# Reading the interface of a minibinder against a DUF596 protein

The binder covered a surface made of a helix and the loops around it, on a DUF596 domain-containing protein from Pseudomonadota. On one side lay a largely nonpolar patch formed by the target's Trp107, Asn111, Phe114 and Leu115, with Ile119 and Asp120 just beyond. On the other ran a loop carrying Asp144, Asp145, Pro146, Phe147 and Leu148, leading to Gly150 and Arg153. The 77-residue binder met this surface with its second and third helices.

Target sequence: MGINDAFFRYLLEERLRLESNGLPTYQEGLGMNFIIRCNGNANEVMRLARDVLLKVNYQYDLYTKSKWDDVEAWKKIFPIQFINGFKKVKSRFDISGFFCRKREDDWTFDNWIFLMDPIDRSWFWWGATILDEDHFLFATKVLDDPFLSGTLRWLFIGCGAIEVVEEGDF

Starting binder: MSELDRLLRAIFEEALESARENIERYRASGGKDLEAVERVRRIYAVYGREMERTGQFEYVKKLGRLYREFMREVEAN

Predicted complex (target, then binder):
Amino acid sequence: MGINDAFFRYLLEERLRLESNGLPTYQEGLGMNFIIRCNGNANEVMRLARDVLLKVNYQYDLYTKSKWDDVEAWKKIFPIQFINGFKKVKSRFDISGFFCRKREDDWTFDNWIFLMDPIDRSWFWWGATILDEDHFLFATKVLDDPFLSGTLRWLFIGCGAIEVVEEGDF
Amino acid sequence: MSELDRLLRAIFEEALESARENIERYRASGGKDLEAVERVRRIYAVYGREMERTGQFEYVKKLGRLYREFMREVEAN
């Protein structure tokens, strides 16, 4: 089994915090903070991201690989706004820009679900705080250092954020 | 499969092989070769990001799983 006791504990803690309408509590253990940049819609992005991630969290209880890989089933579960936040067809990679690219290509929804598989999960929702209509602070608990933040970034970008920046880089 | 895809896969296969070689160095040292641990950490940080950037998500999974299992091994020692 590729999932350990820490994973299950963090998953339960994420679920409880996503179900709660309370303020974020002090974070213990390994964590990272991000600034989620939005365009006047920070509250809606946060609300939608919480809804999406909670649905993902509940589906871990029912996990089988075949069910997880069933993308059409996921499209029935998630808000259409989240689905529509992803590119419908992956852009072809252009080798002429390979070494000069400064940012990743847009993701498809299929790619996001593919990497949210519980065996690959390395970060968990801890809390979020609205800073203004264009920004909110997001706190995460992580299993890896360093960790790959692609699924974290695309949770928020799929919900309508413009970009996701580590707090130390803001 | 295009020539670009073939080249990317070769690059990322080499990164995985390098990570595995360093894991074996660590094990052969009885857990004493901490430079091998740092090399695996750098491989994960650099190549994992490139795998995401280039859309090579099967390699993201392979390298991430290898890294996580290794770091658990390191922490247990």

Nothing was measured in a lab: the structures were computed, and a model judged the effect of every replacement. Each variant carried one replacement in the binder and was compared with the best design so far.

## The target's helix and the neighbouring loop

Phe57→Tyr made the binder less likely to bind, by the model. On the binder's third helix, Phe57 had rested against the target's Trp107, Asn111, Phe114 and Leu115. Tyrosine kept Asn111 and Leu115 but lost the aromatic partners. Its added hydroxyl may have been hard to accommodate there, and the replacement was dropped.

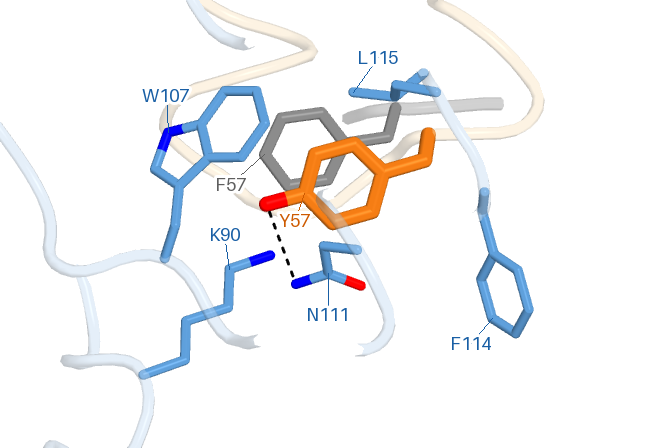
Phe57→Tyr near the target's Trp107, Asn111, Phe114 and Leu115, with the old side chain gray, the new one orange and target residues blue, as in all the close-ups. Each close-up shows one of several predicted models, with close polar atoms joined by dashes; the text follows the consensus of the predictions, so the two can differ.

Ala45→Met, on the second helix, left the predicted chance of binding about the same. Alanine had only grazed the target's Pro146, whereas methionine lay against Pro146, Phe147 and Leu148. The binder's Tyr44 traded Pro146 for Phe147, and its Arg41 lost a hydrogen bond to the backbone of the target's Asp145. Gains and losses may have cancelled, and alanine stayed.

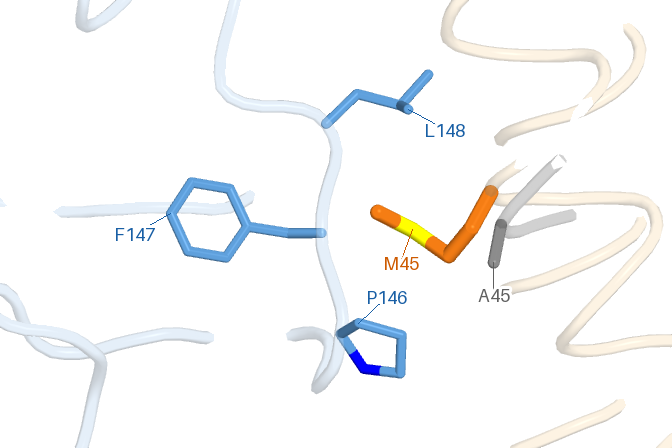
Ala45→Met beside the target's Pro146, Phe147 and Leu148.

With Lys61→Leu, the model found binding far less likely. This third-helix lysine had lain along the target's Phe114, Leu115 and Asp120, donating a hydrogen bond to the Phe114 backbone and forming a salt bridge with Asp120. Leucine can offer nonpolar contact but neither polar interaction, a plausible cause of the drop. The variant could not be placed reliably on the target and was discarded.

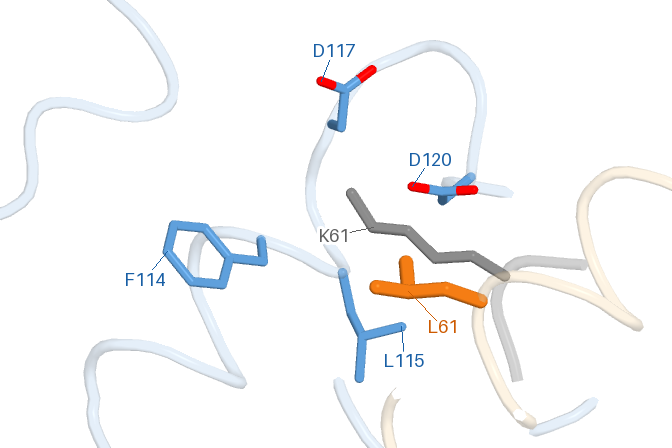
Lys61→Leu with the target's Phe114, Leu115, Asp117 and Asp120.

Arg65→Val also made predicted binding far less likely. One helical turn beyond Lys61, the binder's arginine had leaned on the target's Ile119 and paired with Asp120. Valine is short, uncharged and poorly suited to helices, and any of these could have mattered. With no dependable model of the complex, the causes could not be separated. Arginine remained.

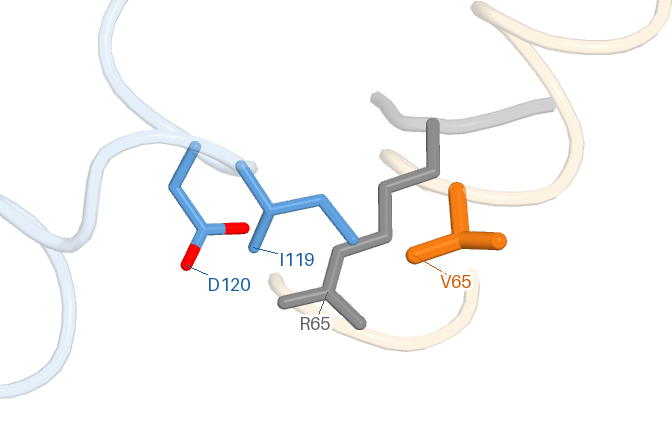
Arg65→Val next to the target's Ile119 and Asp120.

Gly55→Arg, in the loop between the binder's second and third helices, made no real difference to the prediction. Glycine had no lasting contact with the target. Arginine reached the backbone of the target's Ser91 with a hydrogen bond and formed a salt bridge with Asp105. Such peripheral pairings may barely repay the cost of displacing water and ordering a long side chain, and the replacement was not kept.

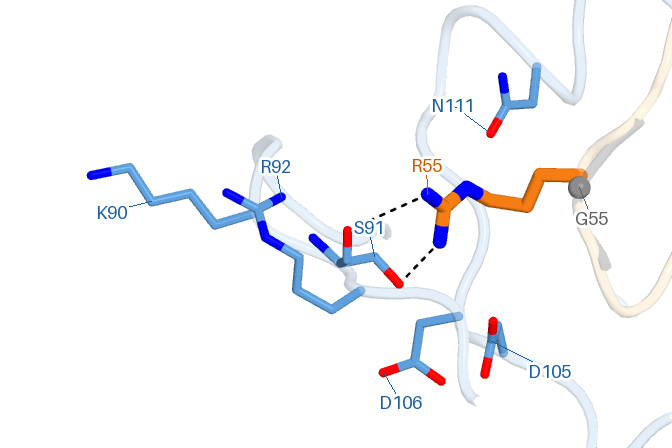
Gly55→Arg near the target's Ser91 and Asp105.

## Charged and aromatic side chains across the interface

After Glu52→Leu, the design was far less likely to bind, according to the model. From the second helix, glutamate had touched the target's Trp107 and Leu148, accepted a hydrogen bond from the Gly150 backbone and paired with Arg153. The leucine variant yielded no trustworthy binding arrangement and was set aside. Despite its nonpolar neighbours, this site seemed to need a polar tip.

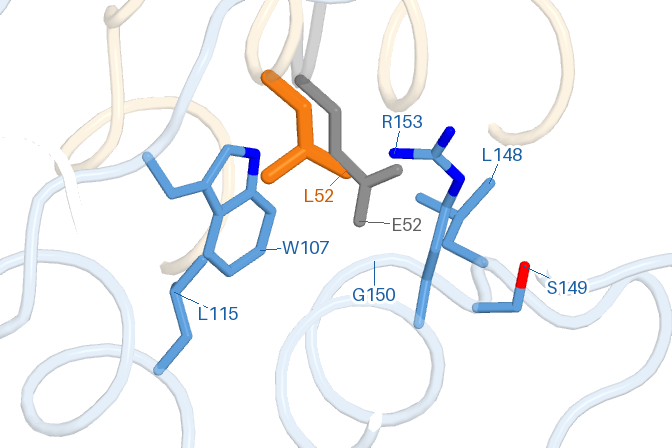
Glu52→Leu among the target's Trp107, Leu148, Gly150 and Arg153.

Lys61→Phe sharply lowered the modelled likelihood of binding. An aromatic ring might suit the target's Phe114 and Leu115, but it cannot supply lysine's backbone hydrogen bond or its salt bridge to Asp120. Again the model settled on no convincing complex, and lysine stayed. Taken with the leucine result, this suggested that the charged amine was central to the position.

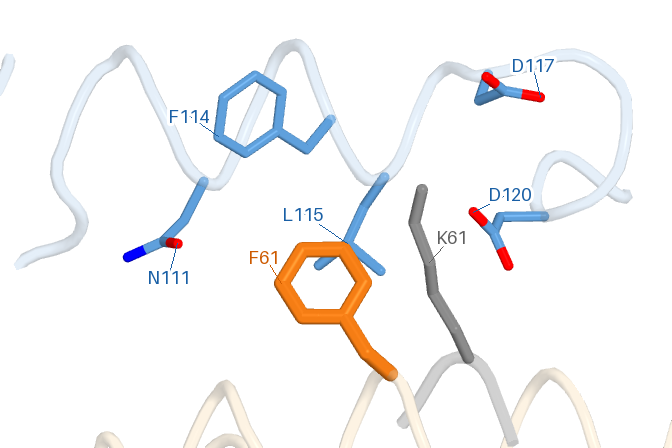
Lys61→Phe facing the target's Phe114, Leu115 and Asp120.

The model rated Arg41→Asn less likely to bind. On the second helix, Arg41 had lain against the target's Pro146 and hydrogen-bonded to the Asp145 backbone. The shorter, neutral asparagine only brushed Pro146. The binder's Ala45 gained contact with that proline, while its Arg68 lost a hydrogen bond to the backbone of the target's Arg121. Reach or positive charge probably mattered beside this acidic loop, and arginine was retained.

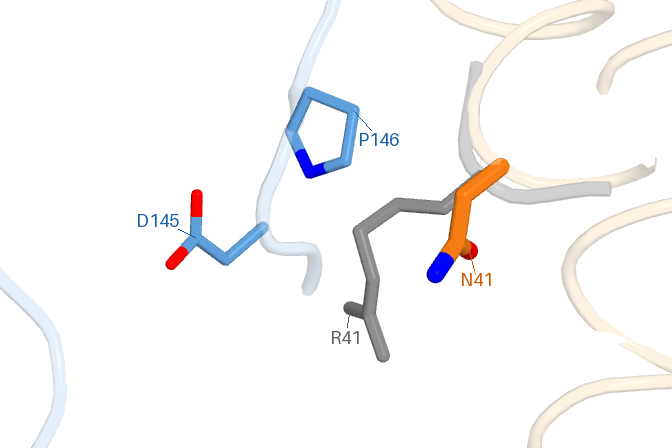
Arg41→Asn beside the target's Asp145 and Pro146.

Phe57→Glu came out about as likely to bind as the best design so far. Glutamate lost the target's Trp107 but still touched Asn111, Phe114 and Leu115, and it added a hydrogen bond to Asn111. Elsewhere, the binder's Phe12 met the target's Phe98, its Val46 and Tyr47 met Phe99, and its Glu52 lost the salt bridge to Arg153. The new contacts may have compensated for the missing ring, so aromaticity did not appear essential. Phenylalanine stayed.

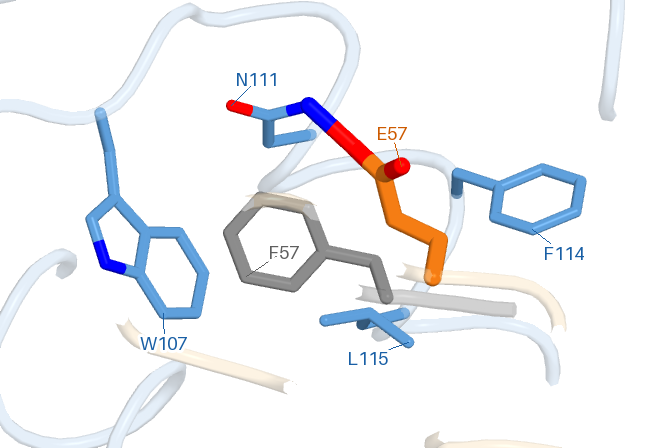
Phe57→Glu with the target's Trp107, Asn111, Phe114 and Leu115.

Arg65→Tyr made binding less likely in the model. Tyrosine preserved contact with the target's Ile119 but gave up the salt bridge to Asp120, and the binder's Arg68 lost its hydrogen bond to the Arg121 backbone. Both neutral replacements at position 65 had now fallen short, which pointed to the charge. Tyrosine's longer reach may explain why it suffered less than valine. It was not carried forward.

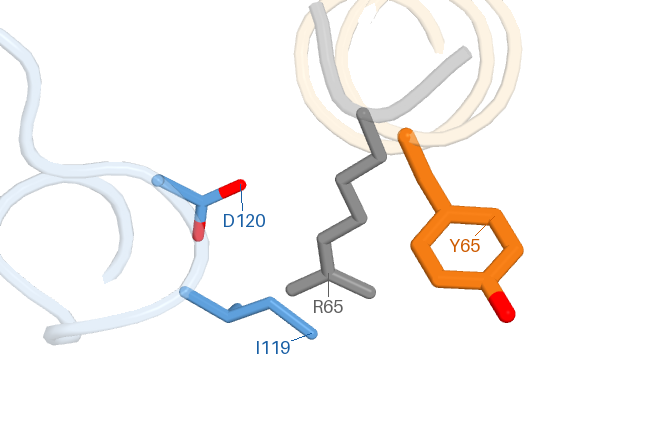
Arg65→Tyr next to the target's Ile119 and Asp120.

## The Asp144–Leu148 loop and other binder sites

Tyr67→Phe made the design more likely to bind, by the model. On the third helix, tyrosine had hydrogen-bonded to the backbone of the target's Asp145. Without the hydroxyl, the ring lay against Asp144, Asp145 and Pro146. The binder's Ala45 gained contact with Pro146, and its Arg68 settled against Asp144 while losing hydrogen bonds to the Ile119 and Arg121 backbones. A closer fit to the loop apparently outweighed the lost bonds, and this variant became the best design so far.

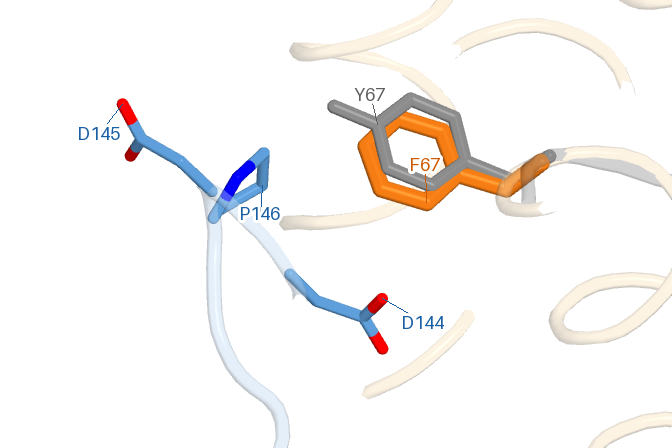
Tyr67→Phe beside the target's Asp144, Asp145 and Pro146.

Arg41→Lys had little effect on the predicted likelihood of binding. In the Phe67 design, arginine made both a backbone hydrogen bond and a salt bridge with the target's Asp145. Lysine lost these but stayed against Pro146. Since asparagine had fared worse, a long, positive side chain reaching the proline seemed more important than those particular bonds. Arginine was kept.

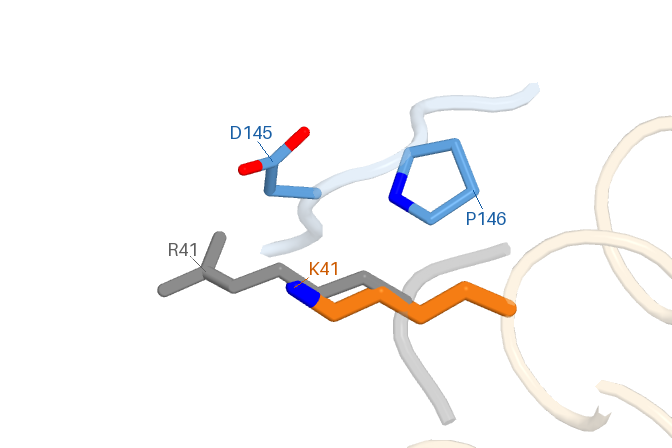
Arg41→Lys with the target's Asp145 and Pro146.

Phe57→Trp gave a variant that the model considered less likely to bind. Tryptophan touched the target's Trp107, Asn111 and Leu115, just as phenylalanine did in the best design so far, so the contacts did not explain the decline. A size limit would fit the results here, since both larger rings did worse and the smaller glutamate was tolerated. Phenylalanine remained.

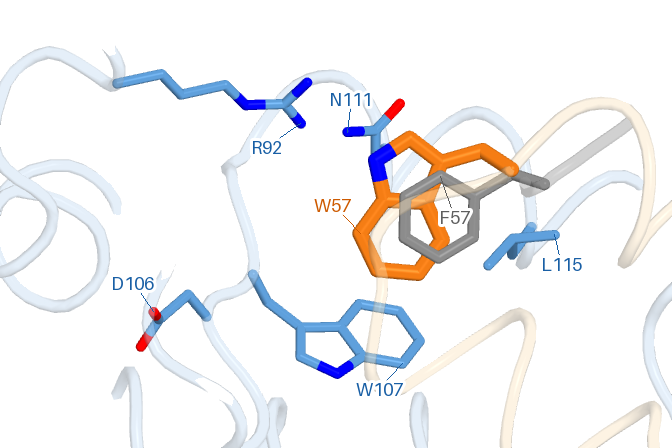
Phe57→Trp near the target's Trp107, Asn111 and Leu115.

With Tyr44→Leu, on the second helix, predicted binding was essentially unchanged. Leucine covered the target's Pro146 and Leu148 as tyrosine had, suggesting that nonpolar contact was the main job. The binder's Arg68 regained its hydrogen bonds to the Ile119 and Arg121 backbones, while its Arg49 came near the target's similarly charged Arg153. Leucine was not adopted.

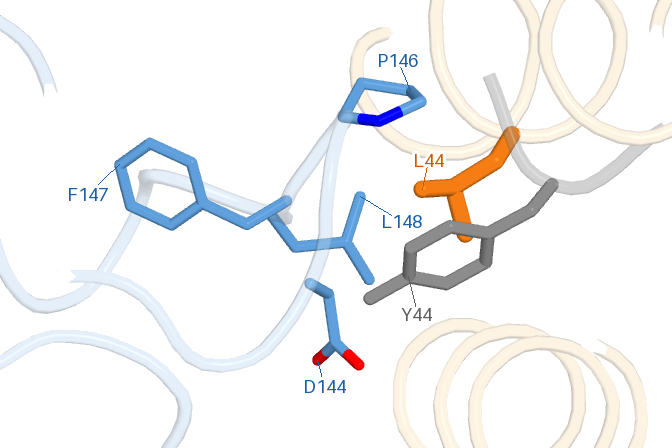
Tyr44→Leu beside the target's Pro146 and Leu148.

Glu14→Asp left the binder neither more nor less likely to bind in the model. On the first helix, neither side chain made sustained contact with the target. Shortening an acid away from the interface would be expected to matter little, and glutamate stayed.

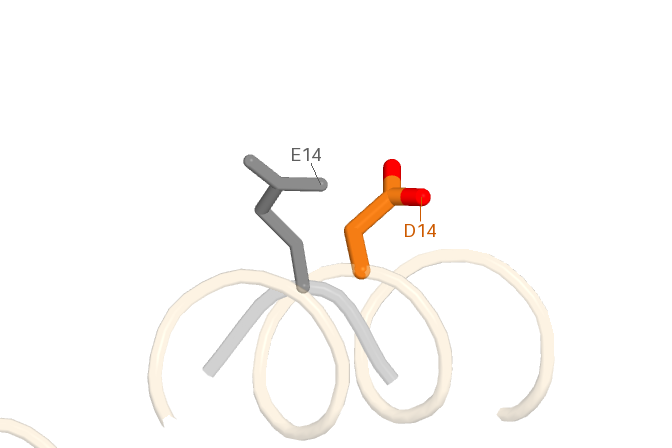
Glu14→Asp, with no target residue close enough to be drawn.

For Tyr44→Trp, the model judged binding more likely. Tryptophan kept the contacts with the target's Pro146 and Leu148 and added a hydrogen bond to the Pro146 backbone. An indole offers a broad nonpolar face and an NH donor together, which may explain why it gained where leucine had not. The gain came even though the binder's Glu52 lost its bond to the Gly150 backbone and its Arg53 approached the target's positive Arg101. Trp44 joined Phe67 in the best design so far.

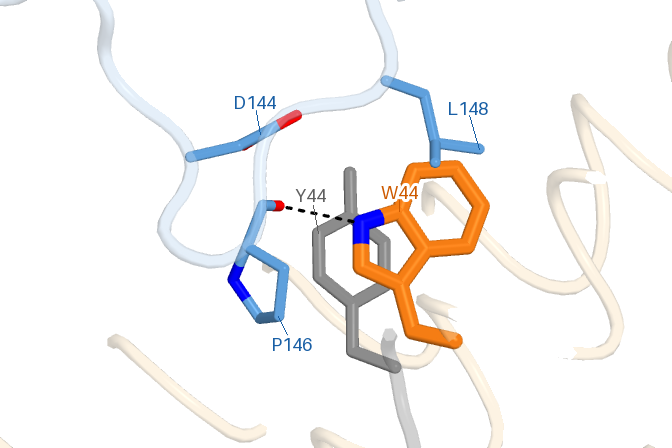
Tyr44→Trp with the target's Asp144, Pro146 and Leu148.

Arg41→Lys, now alongside Trp44, again left the modelled chance of binding about level. Lysine held on to the target's Pro146 while surrendering the hydrogen bond and salt bridge with Asp145. The binder's Arg68 gained a hydrogen bond to the Asp120 backbone, and its Arg53 moved clear of Arg101. The two basic residues looked interchangeable here, and arginine stayed.

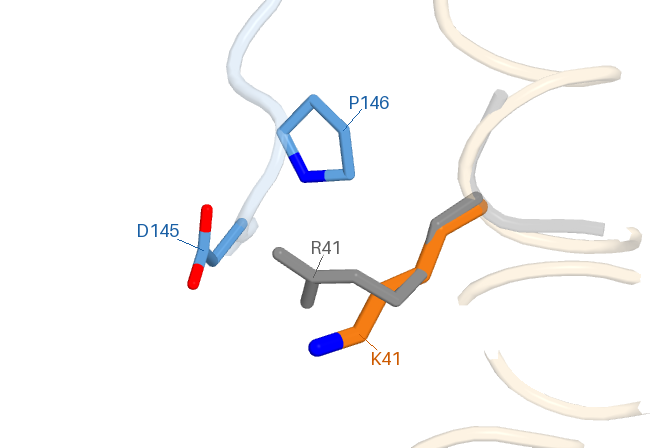
Arg41→Lys in the Trp44 design, near the target's Asp145 and Pro146.

Ala45→Gly raised the predicted likelihood of binding. Alanine had by now been resting on the target's Pro146, whereas glycine only skimmed Pro146 and Leu148. The binder's Phe67 also lost contact with Asp145 and Pro146. These losses did not explain the improvement, and glycine usually destabilizes a helix. The loop may have settled differently, though simple crowding was doubtful because methionine had been tolerated in the starting design. Glycine was kept.

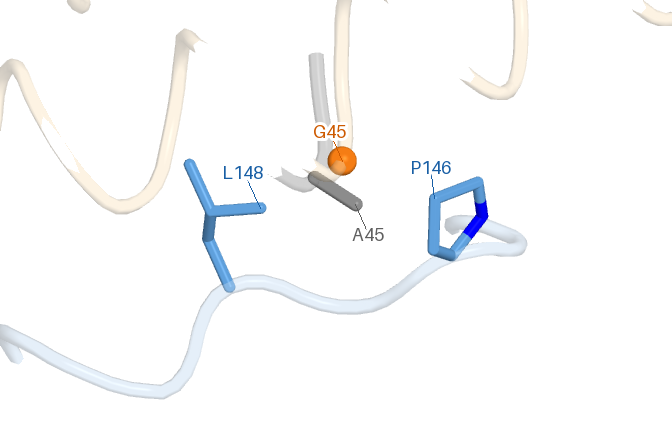
Ala45→Gly beside the target's Pro146 and Leu148.

## The whole interface

The best design overall combined Tyr67→Phe, Tyr44→Trp and Ala45→Gly. By the model, it was far more likely to bind than the starting design, and its interface was predicted with confidence.

Final binder: MSELDRLLRAIFEEALESARENIERYRASGGKDLEAVERVRRIWGVYGREMERTGQFEYVKKLGRLFREFMREVEAN

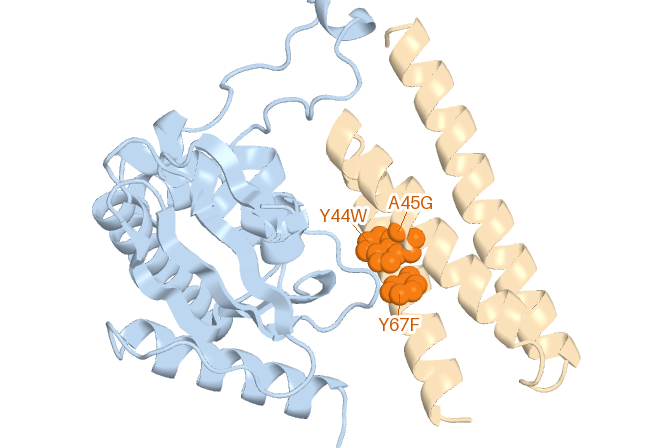
The final complex, with the target pale blue, the binder pale orange and the side chains that differ from the start as orange spheres.

## What this target wants from a binder

The predictions favored keeping the binder's Lys61 and Arg65 directed at the target's Asp120, and its Glu52 beside Trp107, Leu148 and the Gly150 backbone. Nonpolar replacements at these positions caused the steepest predicted losses, and tyrosine at 65 also did worse. Against the target's Trp107, Asn111, Phe114 and Leu115, binder position 57 was well served by phenylalanine and tolerated glutamate, while larger rings were disfavored.

Along the target's Asp144–Leu148 loop, the predictions favored tryptophan at binder position 44, combining nonpolar cover with a backbone hydrogen bond, and phenylalanine over tyrosine at 67. Glycine was preferred at 45, at least alongside those two rings. Position 41 suited a long, basic side chain, either arginine or lysine, better than the short, neutral asparagine. Extra contacts alone, such as those from Met45 or Arg55, brought no predicted benefit.